Interviewer: The target is the beta-grasp domain of human glutamine synthetase: EKVQAMYIWIDGTGEGLRCKTRTLDSEPKCVEELPEWNFDGSSTLQSEGSNSDMYLVPAAMFRDPFRKDPNKLVLCEVFKYNR

The starting antibody Fv, numbered sequentially along each chain, is: VH: QITLKESGPTLVKPTQTLTLTCTFSGFSEPFALIIVSWIRQPPGKALEWLALIIGDDLKENNPSLKSRLTVTKDTSKNQVVLTMTNMDPVDTATYYCARVFQELSFDYWGQGTLVTVSS VL: DIQMTQSPSSLSTSVGDRVTITCRASQGIKSHVAWYQQKPGKAPKLLIYEASTLQSGVASRFSGSGSGTDFTFTISSLQPEDVATYFCQQNYDSPLTFGQGTKLEIK

Predicted starting complex, target first:
């Protein structure tokens, strides 16, 4: 029914793994069905300055080894959208 | 070419601590995002899953061994390290590291290293 | 822990023969089964995942089927290079567990 999707990415230091879990209404079948996720990059050391919006783009989807089926682990690229 | 290689001692005495290192090369993705597992195989017996790790702190150990196992990841060196305390002759096995594939199977394996525990 | 019981433990058969190996889970595990080939002195090689999906680069003579508790691995026509030990693995729940293996020989 509801699916926990743990999005993971590398923080702005290049050393730290960050994760954030969102609830989906149904089980995604492939990485392309996963939504992008915007967030404020200043809290995760991903950006500095007056305009800090960042977004996570799913790059790979795994079955979640911690929460198990039907939950997913989502490996993400991070993009800085502003200039 | 993706390559995994286990390194460490091949002979350990009972009660000693084993430390094994898995070194990765040939990957294009960030190493912190590569999911790595340790698996062992006693001579003539089934494979036994030991642990997996993503990044520095997302990890799970086999509950039967959890008090003896520590797994760490050094992304600057493309390495994953397994530490197992209080070694016993029953721990004699070939130890493998492997990459976890999207459906929780293991698609790339190191060549393995035989660790013998004896006095 | 989910036990994977594999049969037979060993099998000796001729080139060209059809080979069938079974694996039974101690509880329902949907289709979350992988099959591996291991040659002496080598690491396992992934052949099949999710019960029936052939890994990229693996010969089409290998196949798998099953769901729930009963799983079958088949080699449609045995080749000399298929001499190895074959293992099933469940990845439905932790700890991940493997079958004891089936040793396949040619005679």
């Amino acid at each position: 029914e509801k699916v926990q999707a743990m999005y993971i990415w590398i923080d702005g230091t290049g050393e730290g793994l960050r994760c954030k879990t969102r609830t989906l209404d149904s089980e995604p079948k492939c990485v392309e069905e996963l939504p992008e996720w915007n967030f404020d990059g200043s809290s995760t050391l991903q950006s500095e300055g007056s305009n800090s919006d960042m977004y996570l783009v799913p790059a790979a989807m795994f079955r979640d080894p911690f929460r198990k089926d039907p939950n997913k682990l989502v490996l993400c690229e991070v993009f800085k959208y502003n200039r | 070419q993706i390559t995994l290689k286990e390194s460490g001692p091949t002979l350990v005495k009972p009660t000693q601590t084993l430390t094994l290192t898995c070194t990765f090369s040939g990957f294009s993705e960030p190493f912190a995002l590569i999911i790595v597992s340790w698996i062992r195989q006693p001579p003539g017996k089934a494979l036994e899953w030991l642990a997996l790790i993503i990044g520095d702190d997302l990890k799970e150990n086999n509950p039967s061994l959890k008090s003896r196992l520590t797994v760490t990841k050094d992304t600057s060196k493309n390495q994953v390290v397994l530490t197992m305390t209080n070694m016993d002759p029953v721990d004699t096995a070939t130890y493998y590291c492997a990459r976890v594939f999207q459906e929780l199977s293991f698609d790339y394996w190191g060549q393995g290293t035989l660790v013998t525990v004896s006095s | 822990d989910i036990q994977m019981t594999q049969s037979p433990s060993s099998l000796s058969t001729s080139v060209g023969d059809r080979v069938t190996i079974t694996c039974r889970a101690s509880q329902g595990i949907k289709s979350h089964v992988a099959w591996y080939q291991q040659k002496p002195g080598k690491a396992p090689k992934l052949l099949i995942y999710e019960a029936s999906t052939l890994q990229s680069g693996v010969a089409s003579r290998f196949s798998g089927s099953g769901s729930g508790t009963d799983f079958t691995f088949t080699i449609s026509s045995l080749q000399p290079e298929d001499v190895a030990t074959y293992f099933c693995q469940q990845n439905y729940d932790s700890p991940l567990t493997f079958g004891q293996g089936t040793k396949l020989e040619i005679k």

Designer: All the structures and binding outcomes here are computed predictions, not measurements.

Interviewer: What happens with heavy-chain L33F/F101G/E103Y plus light-chain S94E?

Designer: Heavy-chain L33 sits against target I8, I10 and L75, heavy-chain F101 grazes target F62, and heavy-chain E103 holds target R63 through its backbone. Light-chain S94 hydrogen-bonds to target K68. The mutant ranks far higher and becomes the parent sequence. The new phenylalanine also reaches target W9 and L17, the tyrosine keeps the backbone bond, and the new glutamate rests against target K68. Heavy-chain Q102 gains a hydrogen bond to the target M61 backbone, perhaps because the neighboring glycine frees the loop. No single edit can take the credit.

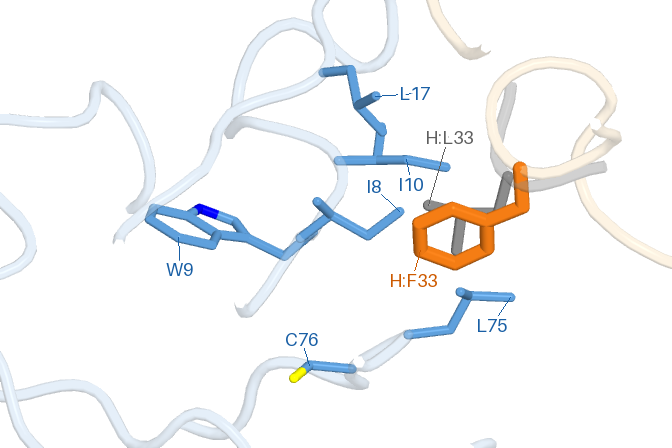
Heavy-chain L33F is shown near target I8, W9, I10, L17 and L75, with the old side chain gray, the new one orange and target residues blue. In every panel, a dashed line is a polar contact in that particular model; the text counts only contacts that most of the models share.

Interviewer: And heavy-chain E60Y with light-chain H32E?

Designer: Heavy-chain E60 lies against target F66, while light-chain H32 touches target R63 and hydrogen-bonds to D69. This pair ranks far lower, and the binder cannot be placed reliably. An acid near target D69 might be repelled, but there are no trustworthy contacts to confirm that.

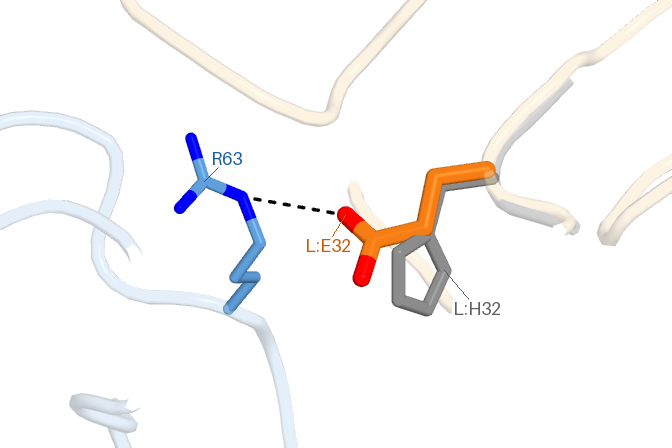
Light-chain H32E appears with target R63, the old binder superimposed on the new pose.

Interviewer: What about heavy-chain L104W with light-chain H32Y?

Designer: The leucine rests on target R63 and P65, and the histidine spans target R63 and D69. These edits are predicted to destabilize the complex greatly. Both new rings hydrogen-bond to the target backbone, but the binder shifts, and heavy-chain F33 leaves target I8 and W9. The space around target R63 probably cannot hold both larger residues.

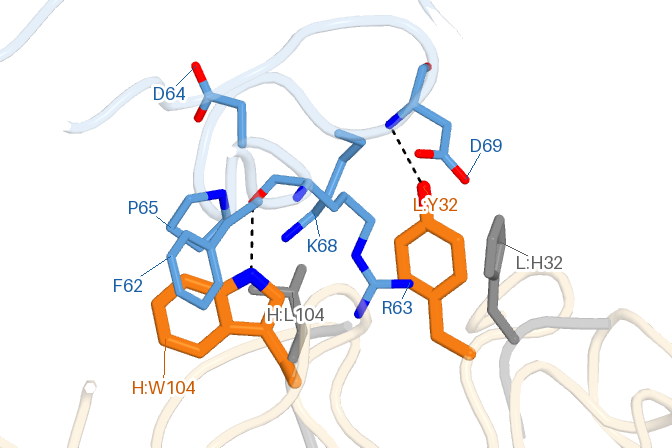
Light-chain H32Y and heavy-chain L104W are drawn with target R63, P65, K68 and D69.

Interviewer: How does heavy-chain A32L fare?

Designer: The alanine touches target I10. The ranking is essentially unchanged, so the parent sequence stays. Leucine extends to target E15 and G16, but covering that loop apparently adds little by itself.

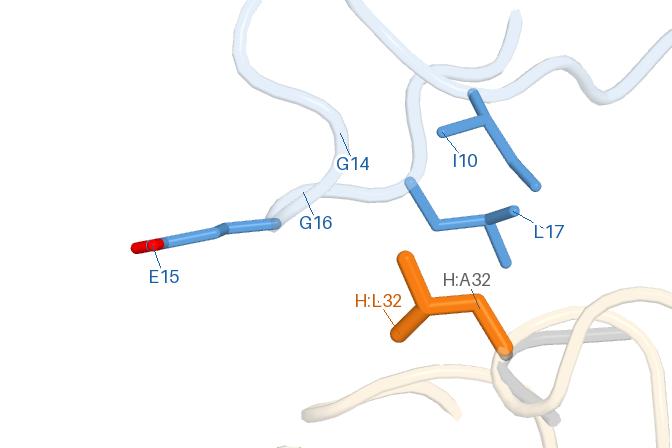
Heavy-chain A32L is shown beside target I10 and G14 through L17.

Interviewer: And light-chain D93I?

Designer: The aspartate only brushes target K68. The mutant ranks lower. Isoleucine makes equally little contact, and some contacts appear elsewhere, so the contacts do not explain the drop. An acid may simply suit the lysine's surroundings better than a hydrophobic group.

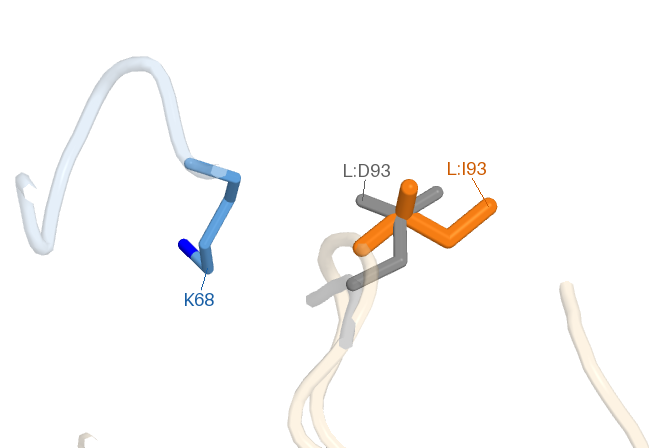
Light-chain D93I appears with target K68.

Interviewer: What does light-chain E94W do?

Designer: The glutamate leans on target K68. Replacing it is predicted to destabilize the complex. Tryptophan lies against target P65 and hydrogen-bonds to its backbone, but abandons the lysine. A smaller polar residue that engages target K68 seems to fit better.

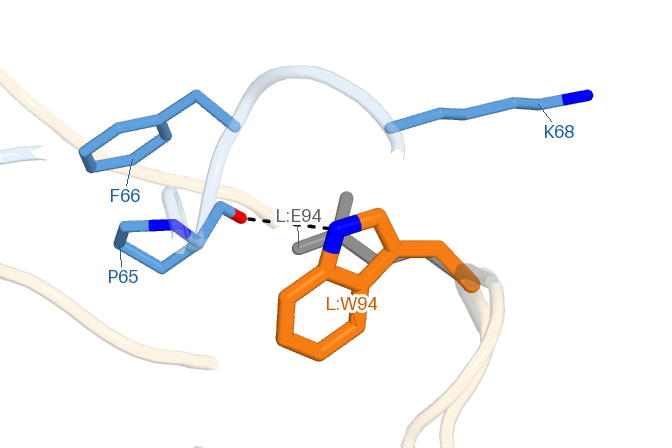
Light-chain E94W is drawn near target P65, F66 and K68.

Interviewer: How about heavy-chain A32F/I54Y/Q102Y/L104R?

Designer: In that order, the old residues contact target I10, F66, the M61 to R63 stretch, and R63 with P65. The mutant ranks much lower, with no dependable placement. Three new rings could crowd the interface, and arginine could repel target R63, but their effects cannot be separated.

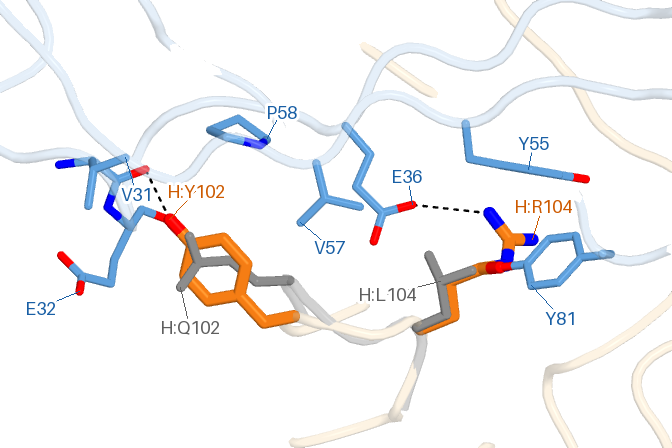
Heavy-chain Q102Y/L104R is shown with target V31, E32, E36, Y55 and Y81, the old binder overlaid on the new pose.

Interviewer: And heavy-chain F33Y with light-chain K30W/N91W/E94D?

Designer: Heavy-chain F33 covers the hydrophobic patch around target I10. Light-chain K30 forms a salt bridge with target D69, light-chain N91 hydrogen-bonds to target R63, and light-chain E94 touches target K68. The combination ranks lower. Tyrosine adds hydrogen bonds to the backbone of target I10 and C76, and aspartate pairs with target K68. However, the tryptophans give up the salt bridge to target D69 and a side-chain bond to target R63, losses that may outweigh the gains.

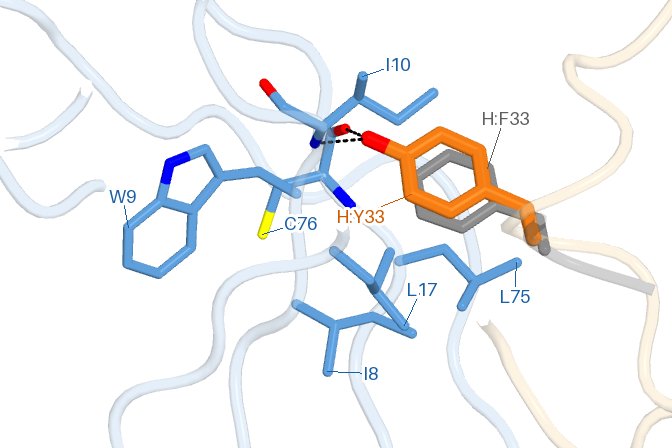
Heavy-chain F33Y appears among target I8, W9, I10, L17, L75 and C76.

Interviewer: What if heavy-chain F33Y/G55I comes with light-chain E50Q/D93Q?

Designer: The phenylalanine covers that same patch, while the glycine, glutamate and aspartate just skim target L17, R63 and K68, respectively. The prediction is a strongly destabilized complex. Tyrosine again bonds to the target backbone and isoleucine meets target L17, but heavy-chain Q102 loses its bond to target M61. Added bulk may disturb the fit, and removing two acids near basic target residues may also cost something.

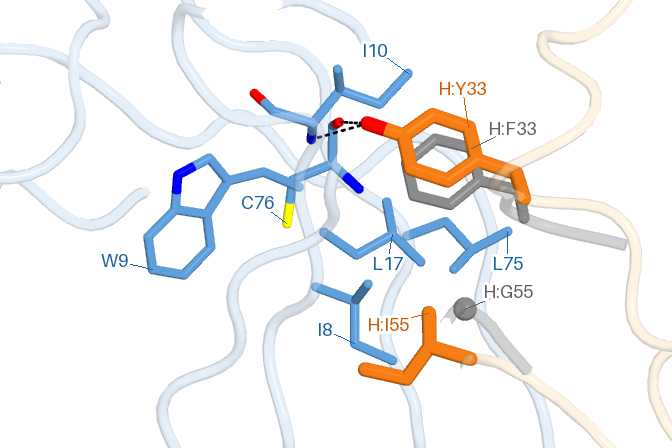
Heavy-chain F33Y/G55I is drawn with target W9, I10, L17, L75 and C76.

Interviewer: What about heavy-chain F33M alone?

Designer: The ring contacts target I8, W9, I10, L17 and L75. This mutant ranks about level with the parent sequence, which is retained. Methionine keeps all but target L17, suggesting that a flexible hydrophobic chain can stand in for the ring.

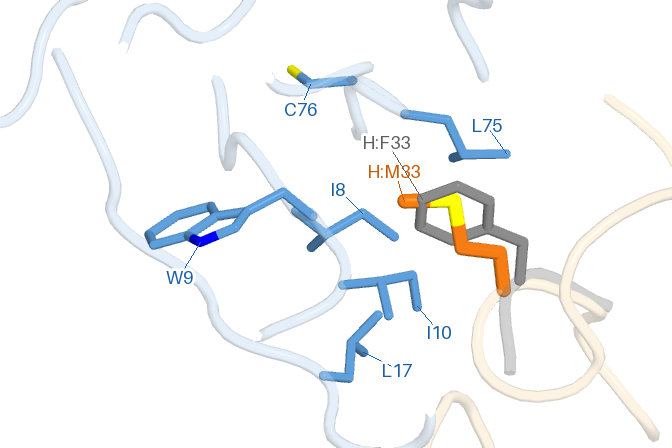
Heavy-chain F33M is shown with target I8, W9, I10, L17 and L75.

Interviewer: And heavy-chain G55L with light-chain Y92Q?

Designer: The glycine scarcely meets target L17, and the tyrosine lies at the fringe of target R63 and K68. Together the edits rank lower. Leucine settles against target L17, while glutamine stays peripheral. The contacts offer no clear cause, though glycine may allow a backbone turn that larger residues strain.

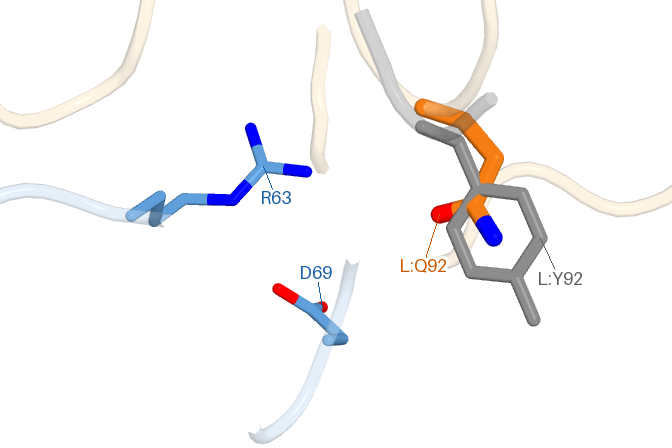
Light-chain Y92Q appears near target R63 and D69.

Interviewer: How does heavy-chain A32L/I35L compare?

Designer: The alanine touches target I10, and the isoleucine target F62. This mutant ranks slightly higher and becomes the parent sequence. Heavy-chain L32 spreads across target I10, E15, G16 and L17, heavy-chain L35 stays on target F62, and light-chain E50 gains a salt bridge to target R63. Since heavy-chain A32L alone is neutral, the second edit or the pairing probably improves the fit.

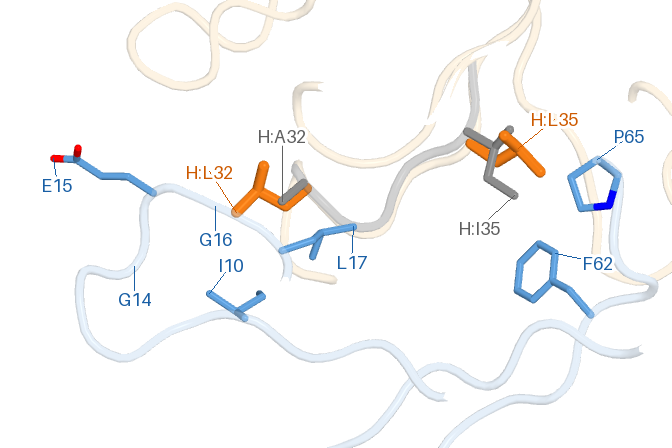
Heavy-chain A32L/I35L is drawn with target I10, E15, G16, L17 and F62.

Interviewer: What follows from heavy-chain I54L?

Designer: The isoleucine now contacts target I8, F66 and L73. The edit is predicted to stabilize the complex slightly, and it joins the parent sequence. Leucine trades those partners for target L17, while heavy-chain L58 picks up target M6. The side chains are isomers, so shape is the likely explanation.

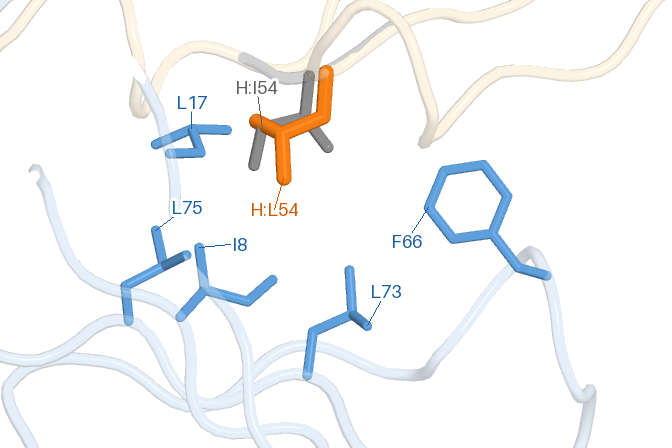
Heavy-chain I54L is shown among target I8, L17, F66, L73 and L75.

Interviewer: And heavy-chain L58M?

Designer: The leucine lies against target M6 and F66. The ranking hardly moves, and the edit is not kept. Methionine adds target I8, while heavy-chain L54 switches from target L17 to F66. This looks like an even exchange of hydrophobic contacts.

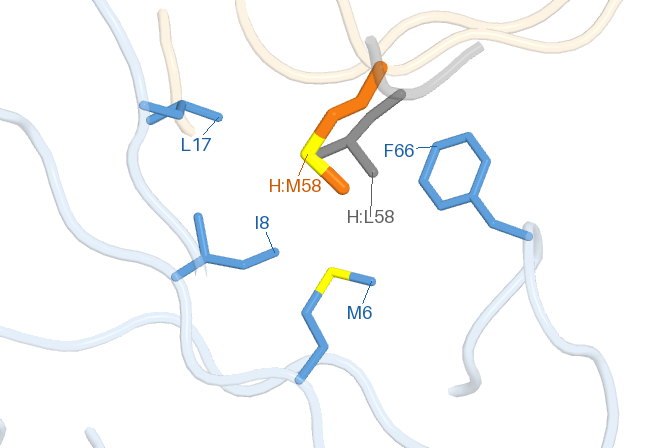
Heavy-chain L58M appears with target M6, I8, L17 and F66.

Interviewer: What does light-chain H32D do?

Designer: The histidine hydrogen-bonds to both target R63 and D69. The mutant ranks lower. Aspartate forms a salt bridge with target R63 but sits close to the negative target D69. The bridges from light-chain K30 to target D69 and light-chain D93 to target K68 disappear. Histidine probably suits this spot because it serves neighbors of opposite charge.

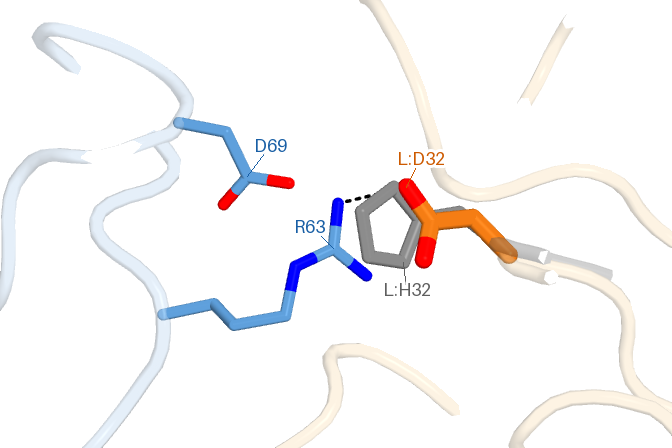
Light-chain H32D is drawn with target R63 and D69.

Interviewer: How about heavy-chain S28G/L35M/Q102E with light-chain L96W?

Designer: Heavy-chain S28 and light-chain L96 have no consistent target partner. Heavy-chain L35 touches target F62, and heavy-chain Q102 runs along target M61 to R63. Predicted stability is about the same, so the parent sequence stands. Methionine and tryptophan both reach target P65, while glutamate keeps the backbone pairing with target R63 but loses the bond to target M61. Gains and losses may cancel.

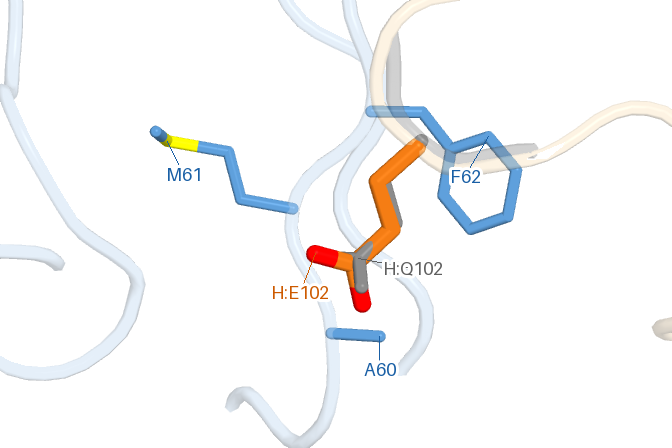
Heavy-chain Q102E is shown beside target A60, M61 and F62.

Interviewer: What if heavy-chain F33L restores the starting residue?

Designer: Phenylalanine still covers target I8, W9, I10, L17 and L75. The reversal ranks about equally and is not carried forward. Leucine holds only target I10 and L75, but heavy-chain L54 moves onto target I8, which may compensate.

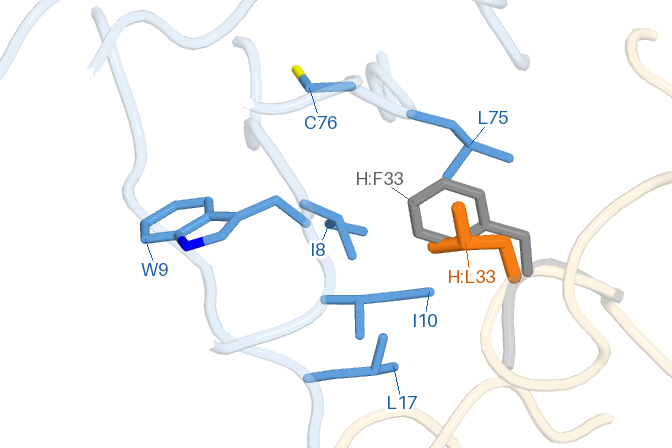
Heavy-chain F33L appears with target I8, W9, I10, L17 and L75.

Interviewer: And heavy-chain F33L together with light-chain E94T?

Designer: The ring has those same partners, and the glutamate now forms a salt bridge with target K68. There is no appreciable change in rank, and the parent sequence stays. Leucine again covers less, threonine hydrogen-bonds to target K68, and heavy-chain E60 takes over the salt bridge. That lysine seems to accept different polar partners.

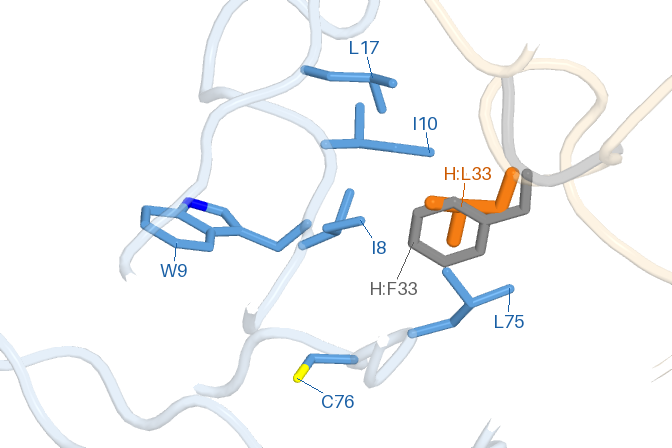
Heavy-chain F33L is drawn in this mutant near target I8, I10, L17 and L75.

Interviewer: Which design comes out best overall?

Designer: It carries heavy-chain A32L/L33F/I35L/I54L/F101G/E103Y and light-chain S94E, and it ranks far higher than the start, with a confidently predicted interface. Its sequence is: VH: QITLKESGPTLVKPTQTLTLTCTFSGFSEPFLFILVSWIRQPPGKALEWLALILGDDLKENNPSLKSRLTVTKDTSKNQVVLTMTNMDPVDTATYYCARVGQYLSFDYWGQGTLVTVSS VL: DIQMTQSPSSLSTSVGDRVTITCRASQGIKSHVAWYQQKPGKAPKLLIYEASTLQSGVASRFSGSGSGTDFTFTISSLQPEDVATYFCQQNYDEPLTFGQGTKLEIK

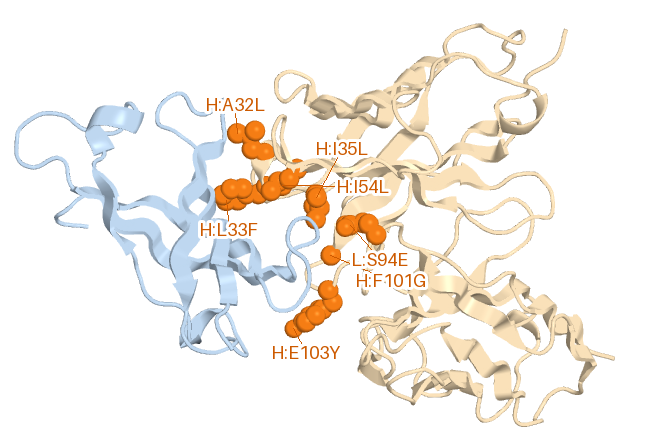
The whole final complex shows the target in pale blue and the binder in pale orange, with side chains that differ from the start as orange spheres.

Interviewer: So what does this target want from a binder?

Designer: The predictions favor hydrophobic heavy-chain residues at 32, 33, 35, 52, 54 and 58, covering the surface around target I8, I10, L17, F62, F66 and L75. Phenylalanine, methionine and leucine all serve at heavy-chain 33, so the large early gain may owe more to heavy-chain G101 and Y103, though neither is tested alone. Leucines at heavy-chain 32, 35 and 54 accompany only slight gains.

They also favor backbone hydrogen bonds from heavy-chain 102 and 103 to target R63, with heavy-chain L104 alongside. The light chain supplies polar partners for the target's charges: its H32, E50 and N91 for target R63, its K30 and H32 for target D69, and an acid at 93 with glutamate or threonine at 94 for target K68.

They disfavor an acid at light-chain 32 and large hydrophobic groups at light-chain 93 or 94. Extra bulk around target R63, tyrosine at heavy-chain 33 and replacement of heavy-chain G55 also look risky, although that evidence comes only from combined edits. Extra contacts alone often fail to raise the rank, so the safer choice preserves the shape and charge pairing around target R63, K68 and D69.